How does an antibody hold a surface that is both oily and charged? Our target, a U32 family peptidase from Clostridia, or perhaps one domain of it, offers helices and loops where hydrophobic side chains lie among acids and bases. Covering the former is generally favorable, but covering the latter takes away their water and calls for polar partners.

The target sequence is: MEAILVQVNPKEIDFLNKIIEGYDGLAMVTTADAKEGLVEVHVTPDTREEVIRILEDFPVPVKILRR

We start from this antibody Fv: VH: QVQLVQSGAEVKKPGASVKVSCKASGYTSTFSVMHWVRQAPGQRLEWMGWIVSYVGEKRYSQKFQDRVTITRDTSTTTAYMELSSLRSEDTAVYYCALRYHFGLREIRVIWGQGTMVTVSS VL: DIVMTQSPDSLAVSLGERATINCKSSQSLLYSGSTRNKLAWYQQKPGQPPNLLIYWANTRASGVPDRFSGSGSGTDFTLTISSLQAEDVAVYYCHQYNALPYTFGGGTKVEIK

Predicted structure:
């Protein structure tokens, strides 16, 4: 499983989790640093590109730190 | 094909509320965002808020925060926008617009036909 | 709020000639760590809803003719219609979706000269 590292406003972590994990089998989200809003999005080779597109078009600001 | 059909025109008095519906039919993406946007006669488009249809999360423009309520009914694939304490300057065409991913390569935005709301004193 | 400023307010162009519309944002629309800008262009004809032309500043939406192109980055953006057709008479709006609240430009009316 590969991890995409993102940063969001800490208050948006739960929203990010709801969106990503609401889709069965798409990705799993873990919080790396809640205070800094750092989140790891765990993907498979098959889901990676779809997850990146969702993050790049996310309805609240998302900064992709490591693709 | 996704289509958005909105409820019909409304005439309201100042102080009343209006609730506009937007029914989606056809394709429903697993990730989609329903936006509400208005346009007063001769004016620019003005974003009011969005709702993420699948999970029900929403955000409002701060300008409308205390007067707008956006909801959805997943069983009928219908979104609603309610605006309270209407004023004459709320006279506008109100649109719903669905932003969604089509396959892996493109983003689409489909608009409803618009709902004219007239607030007359 | 990010202020979107369009110029000119109106533009008259002969059939087959180039139309150029400018849009400036009060803050950068560049998506962090990317070359993508969260800027869209919409076309709106009288009595109709807006129609998406361009997203990500330079990506043409499905079904949009090749004569429409978007360019620019950061705070300065351009919509170009390379060879104006009669059906292109409309009002054009730039739109940022980088930060809430999302905002639109004041519009540019394009007419046949």
């Amino acid at each position: 499983m590969e991890a995409i590292l993102v940063q969001v406003n800490p208050k948006e972590i739960d929203f990010l989790n709801k969106i990503i994990e609401g889709y069965d089998g798409l990705a799993m989200v873990t919080t790396a640093d809640a205070k800094e809003g750092l989140v790891e999005v765990h993907v498979t080779p098959d889901t990676r590109e779809e997850v990146i597109r969702i993050l790049e078009d996310f309805p609240v600001p998302v900064k992709i730190l490591r693709r | 094909q996704v289509q958005l059909v909105q409820s019909g025109a409304e005439v309201k008095k100042p102080g009343a509320s209006v609730k506009v519906s937007c029914k989606a039919s056809g394709y429903t993406s697993t990730f989609s965002v329903m936006h509400w946007v208005r346009q007063a006669p001769g004016q620019r488009l003005e974003w009011m808020g969005w709702i993420v249809s699948y999970v029900g999360e929403k955000r409002y423009s701060q300008k409308f925060q205390d007067r707008v309520t956006i909801t959805r009914d997943t069983s009928t694939t219908t979104a609603y926008m309610e605006l309270s304490s209407l004023r004459s300057e709320d006279t506008a065409v109100y649109y719903c617009a669905l932003r969604y991913h089509f396959g892996l390569r493109e983003i689409r935005v489909i608009w409803g036909q618009g709902t004219m709301v007239t607030v007359s004193s | 709020d990010i202020v979107m400023t369009q110029s000119p307010d109106s533009l008259a162009v002969s059939l087959g000639e180039r139309a150029t519309i400018n849009c400036k944002s009060s803050q950068s629309l560049l998506y962090s760590g990317s070359t993508r800008n969260k800027l869209a262009w919409y076309q709106q004809k009288p009595g109709q809803p807006p129609n998406l032309l361009i997203y990500w500043a330079n990506t043409r939406a499905s079904g949009v003719p090749d004569r429409f192109s978007g360019s620019g980055s950061g705070t300065d953006f351009t919509l170009t219609i390379s060879s104006l057709q009669a059906e292109d008479v409309a009002v054009y709006y730039c739109h940022q979706y980088n930060a809430l609240p999302y905002t639109f430009g004041g519009g540019t009316k394009v007419e046949i000269k």

Residues are numbered sequentially along each chain, not by an antibody scheme, and I label the antibody's as heavy or light. All structures and binding outcomes here are computed, not measured. A script chooses the mutations, and each round is built on, and compared with, the current lead.

We begin with glycine in place of heavy Arg105, and predicted binding is improved. In heavy CDR3, both residues only graze target Arg53. Removing a positive charge near another may help, as may a more flexible loop, but the contacts don't settle it. This becomes the current lead.

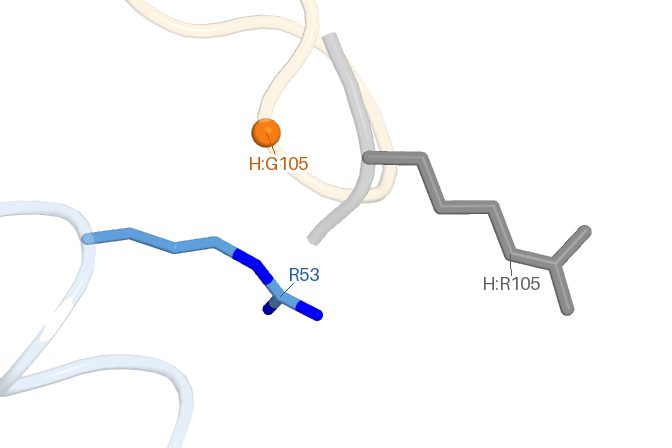
Glycine in place of heavy Arg105 near target Arg53, with the old side chain gray, the new one orange and target residues blue. Throughout, dashed lines are the polar contacts of just the one model drawn; the text goes by what most predictions agree on, which may be fewer bonds.

Round two puts isoleucine in place of heavy Phe31 and serine in place of light Gly33, and ranks far lower. In heavy CDR1, the phenylalanine lies against target Ile19, Tyr23 and Pro59, with a backbone hydrogen bond to Tyr23. Isoleucine touches only Gly22 and Tyr23. The serine gains hydrogen bonds to target Ile64 and Arg67, yet the pair fares poorly, and we keep neither.

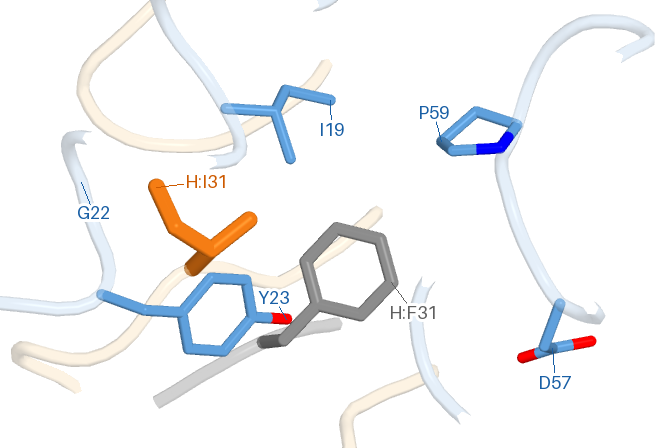
Isoleucine in place of heavy Phe31, with target Ile19, Gly22, Tyr23 and Pro59.

Round three combines isoleucine in place of heavy Phe31 with lysine in place of heavy Arg99. Predicted binding is much weaker. Lysine preserves the salt bridge to target Asp57, while isoleucine again loses target Pro59. That repeated loss is suggestive, though neither round isolates it.

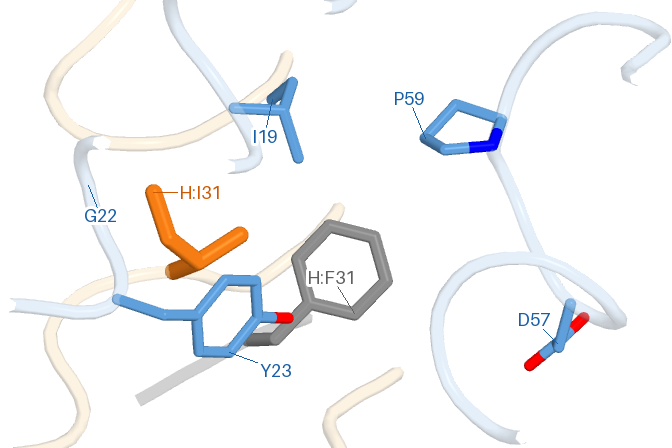
Isoleucine in place of heavy Phe31, beside target Ile19, Gly22, Tyr23 and Pro59.

Next come leucine in place of heavy His101 and serine in place of light Gly33, which are predicted to destabilize the complex greatly. Histidine rests against target Arg53 and Asp57 and hydrogen-bonds to the latter. Leucine touches Arg53 and Ile54, but its side chain cannot make that bond. The serine again reaches target Ile64, and may share responsibility.

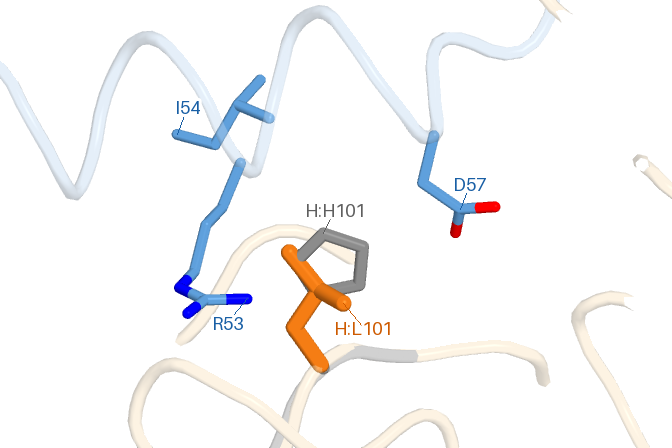
Leucine in place of heavy His101, with target Arg53, Ile54 and Asp57.

With lysine in place of heavy Arg99 and aspartate in place of heavy Phe102, round five ranks lower. The salt bridge to target Asp57 survives, and position 102 has no lasting contact either way. Lysine's fewer hydrogen-bonding options or a disturbed CDR3 could matter, but the contacts offer no explanation.

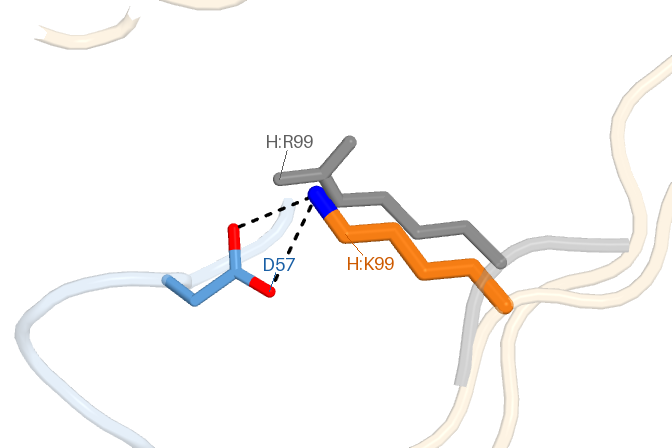
Lysine in place of heavy Arg99, beside target Asp57.

Round six tries threonine in place of light Arg36, and predicted binding is reduced. This CDR1 arginine forms a salt bridge with target Glu56, whereas the short, neutral threonine loses touch with the target. Heavy Phe31 and Val33 also slip off target Pro59. I infer that the bridge helps seat the wider interface.

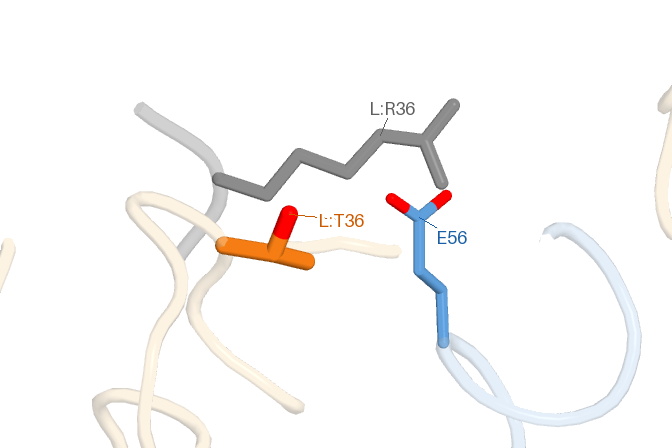
Threonine in place of light Arg36, near target Glu56.

Round seven brings glycine in place of heavy Thr30 and serine in place of heavy Leu104. Predicted binding is stronger. Before and after, position 30 merely brushes target Tyr23, and position 104 target Arg53. Elsewhere, heavy Glu57 gains contact with target Lys18, and heavy Arg59 with target Phe15, while other contacts fade. Smaller residues may let the loops settle differently, though we can't apportion the credit. Both join the current lead.

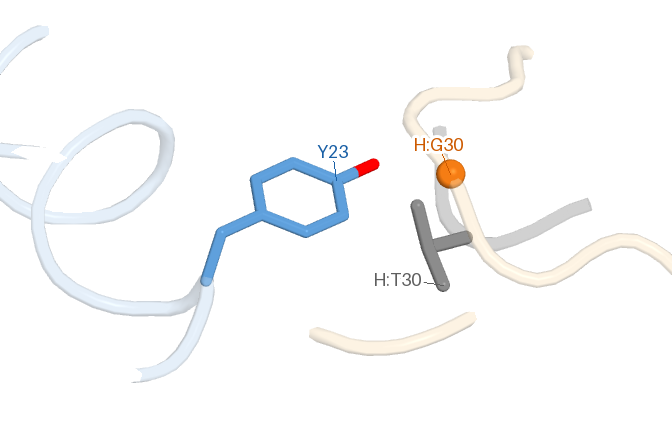
Glycine in place of heavy Thr30, near target Tyr23.

Now take isoleucine in place of heavy Phe31 with threonine in place of heavy Lys58. The design ranks lower. Isoleucine holds target Ile19 and Tyr23 but gives up Ile54 and Pro59, which the ring reaches in the current lead. Position 58 makes no persistent contact in either form.

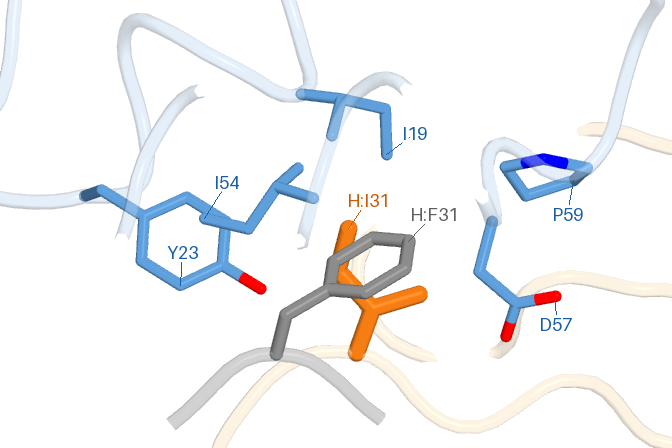
Isoleucine in place of heavy Phe31, among target Ile19, Tyr23, Ile54 and Pro59.

Round nine has alanine in place of light Ser34, and predicted binding is essentially unchanged. Neither residue engages the target, so the hydroxyl seems dispensable, despite some reshuffling of other contacts. The current lead stands.

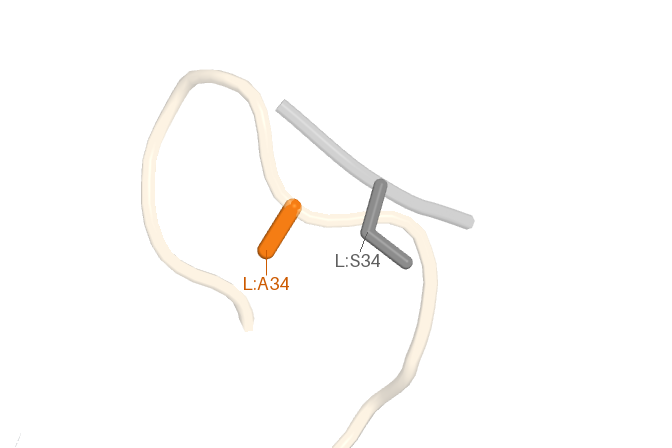
Alanine in place of light Ser34, with the old binder laid onto the new pose and no target residue close enough to draw.

In round ten, leucine in place of heavy Arg59 and phenylalanine in place of light Leu100 leave predicted binding sharply reduced. The arginine, in heavy CDR2, pairs with target Glu12 and leans on Phe15, and leucine does neither. Heavy Glu57 also loses its salt bridge to target Lys18. The new phenylalanine only skims target Pro59, Val60 and Pro61. Lost charge pairing is a plausible cause, though the added bulk may contribute.

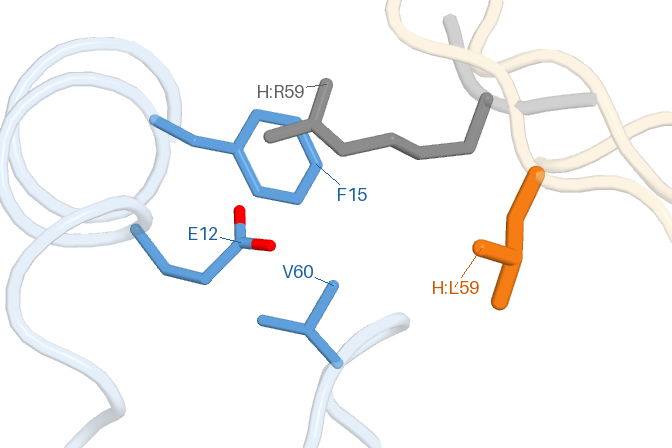
Leucine in place of heavy Arg59, with target Glu12, Phe15 and Val60.

Round eleven tests isoleucine in place of heavy Phe31 alone, and it is predicted to destabilize the complex markedly. Contacts with target Ile19 and Tyr23 remain, but those with Ile54 and Pro59 go. Now we can assign the effect to this mutation. Being hydrophobic apparently isn't enough: a broad ring spans this patch, and a shorter, branched side chain covers only one side.

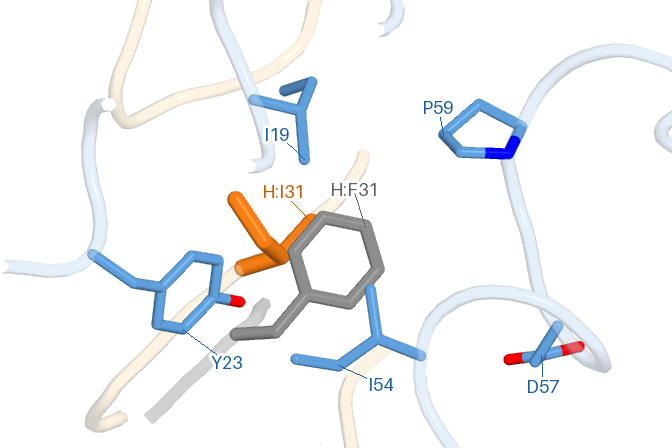
Isoleucine in place of heavy Phe31, facing target Ile19, Tyr23, Ile54 and Pro59.

With leucine in place of heavy Tyr100, round twelve ranks lower. Neither residue stays in contact with the target, yet heavy Phe31 loses target Ile54, among other shifts. Perhaps the tyrosine supports the binding loops from within the antibody.

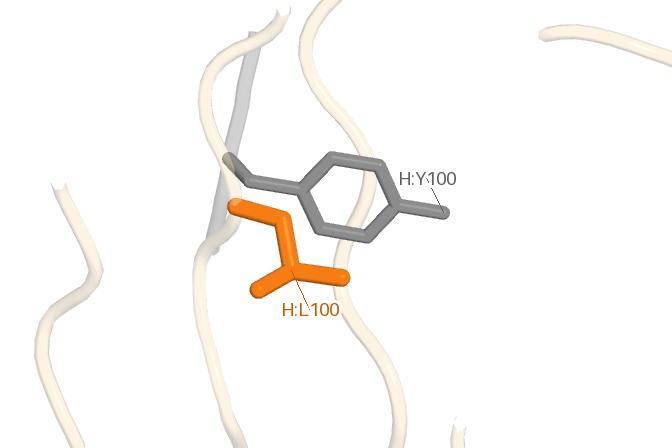
Leucine in place of heavy Tyr100, with no target residue near enough to draw.

Round thirteen puts serine in place of heavy Gly30, and predicted binding is weaker. Both scarcely touch target Tyr23, and heavy Arg59 loses target Phe15, which explains little. Since the earlier threonine also belongs to a lower-ranked design, the loop may prefer glycine's backbone freedom here.

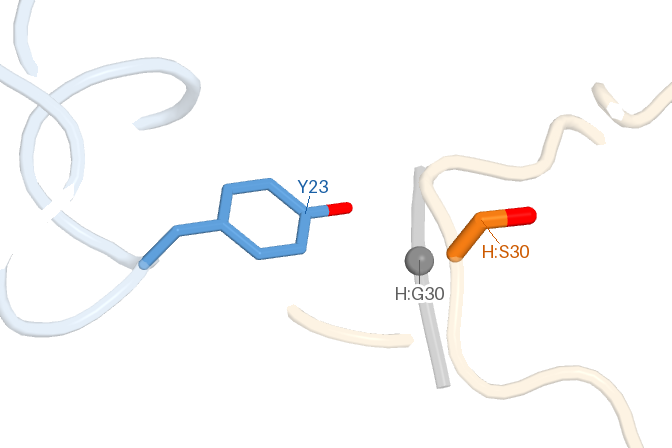
Serine in place of heavy Gly30, near target Tyr23.

Round fourteen pairs leucine in place of heavy Tyr54 with alanine in place of light Leu100, and is predicted to stabilize the complex. Leucine still covers target Gly22 and Tyr23, but gives up the hydrogen bond to the backbone of Ile19. Alanine withdraws from a faint contact with target Pro59 and Val60. Meanwhile heavy Val55 gains target Ile19, and heavy His101 gains target Ile54. Less bulk may permit a closer fit, though neither mutation is tested alone. Both enter the current lead.

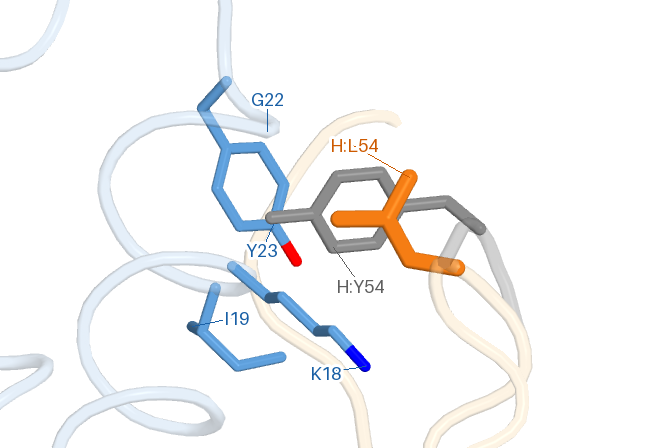
Leucine in place of heavy Tyr54, with target Lys18, Ile19, Gly22 and Tyr23.

Round fifteen places isoleucine in place of heavy Phe31 on this new background, and predicted binding is reduced. The ring now reaches target Ile19, Tyr23, Ile54, Phe58 and Pro59. Isoleucine retains Ile19 and Tyr23 and adds a backbone hydrogen bond to Tyr23, which apparently cannot repay the lost packing.

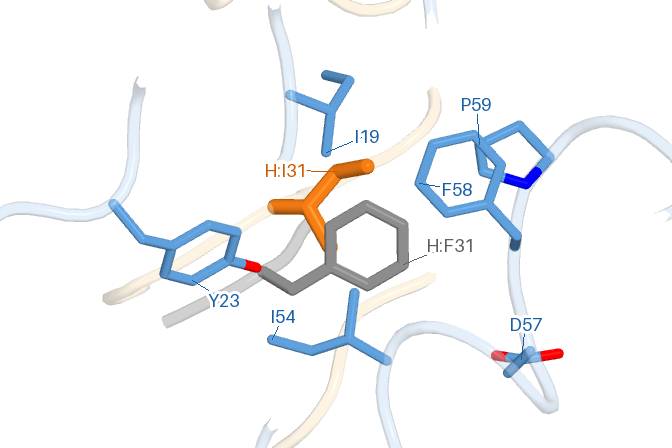
Isoleucine in place of heavy Phe31, with target Ile19, Tyr23, Ile54, Phe58 and Pro59.

The best design, then, comes from round fourteen. It carries heavy Gly30, Leu54, Ser104 and Gly105 with light Ala100, ranks far higher than the start, and has a confidently predicted interface.

Its sequence is: VH: QVQLVQSGAEVKKPGASVKVSCKASGYTSGFSVMHWVRQAPGQRLEWMGWIVSLVGEKRYSQKFQDRVTITRDTSTTTAYMELSSLRSEDTAVYYCALRYHFGSGEIRVIWGQGTMVTVSS VL: DIVMTQSPDSLAVSLGERATINCKSSQSLLYSGSTRNKLAWYQQKPGQPPNLLIYWANTRASGVPDRFSGSGSGTDFTLTISSLQAEDVAVYYCHQYNAAPYTFGGGTKVEIK

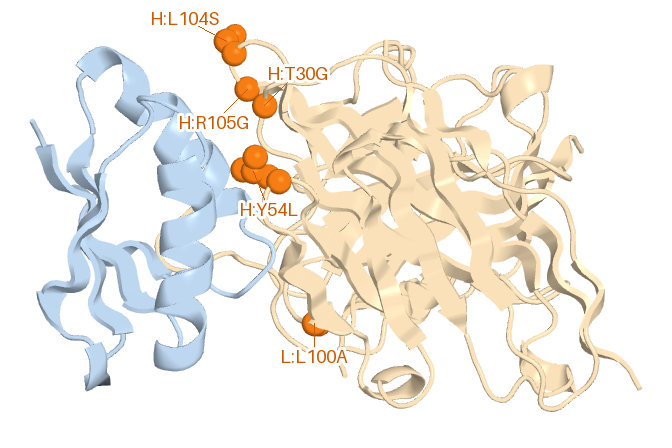
The whole final complex, target pale blue and binder pale orange, with side chains that differ from the start as orange spheres.

So what does this target want? The predictions favor an aromatic ring at heavy 31, spanning the hydrophobic patch from target Ile19 and Tyr23 to Pro59. Heavy Trp50 and Val52 extend that cover over target Phe15, and light Tyr31 and Tyr102 hydrogen-bond to the target backbone, though none of these is varied here.

Around this core, the predictions favor partners for the target's acids: light Arg36 for Glu56, heavy Arg59 for Glu12, and heavy Arg99 and His101 for Asp57. Only light Arg36 is tested alone, so its case is the firmest.

At the margins, they favor less bulk: glycine at heavy 30 and 105 and, on evidence from paired mutations, serine at heavy 104, leucine at heavy 54 and alanine at light 100. They argue against trading the ring at heavy 31 for isoleucine, leaving the target's acids unpaired, or assuming that a residue out of contact, such as heavy Tyr100, is free to change.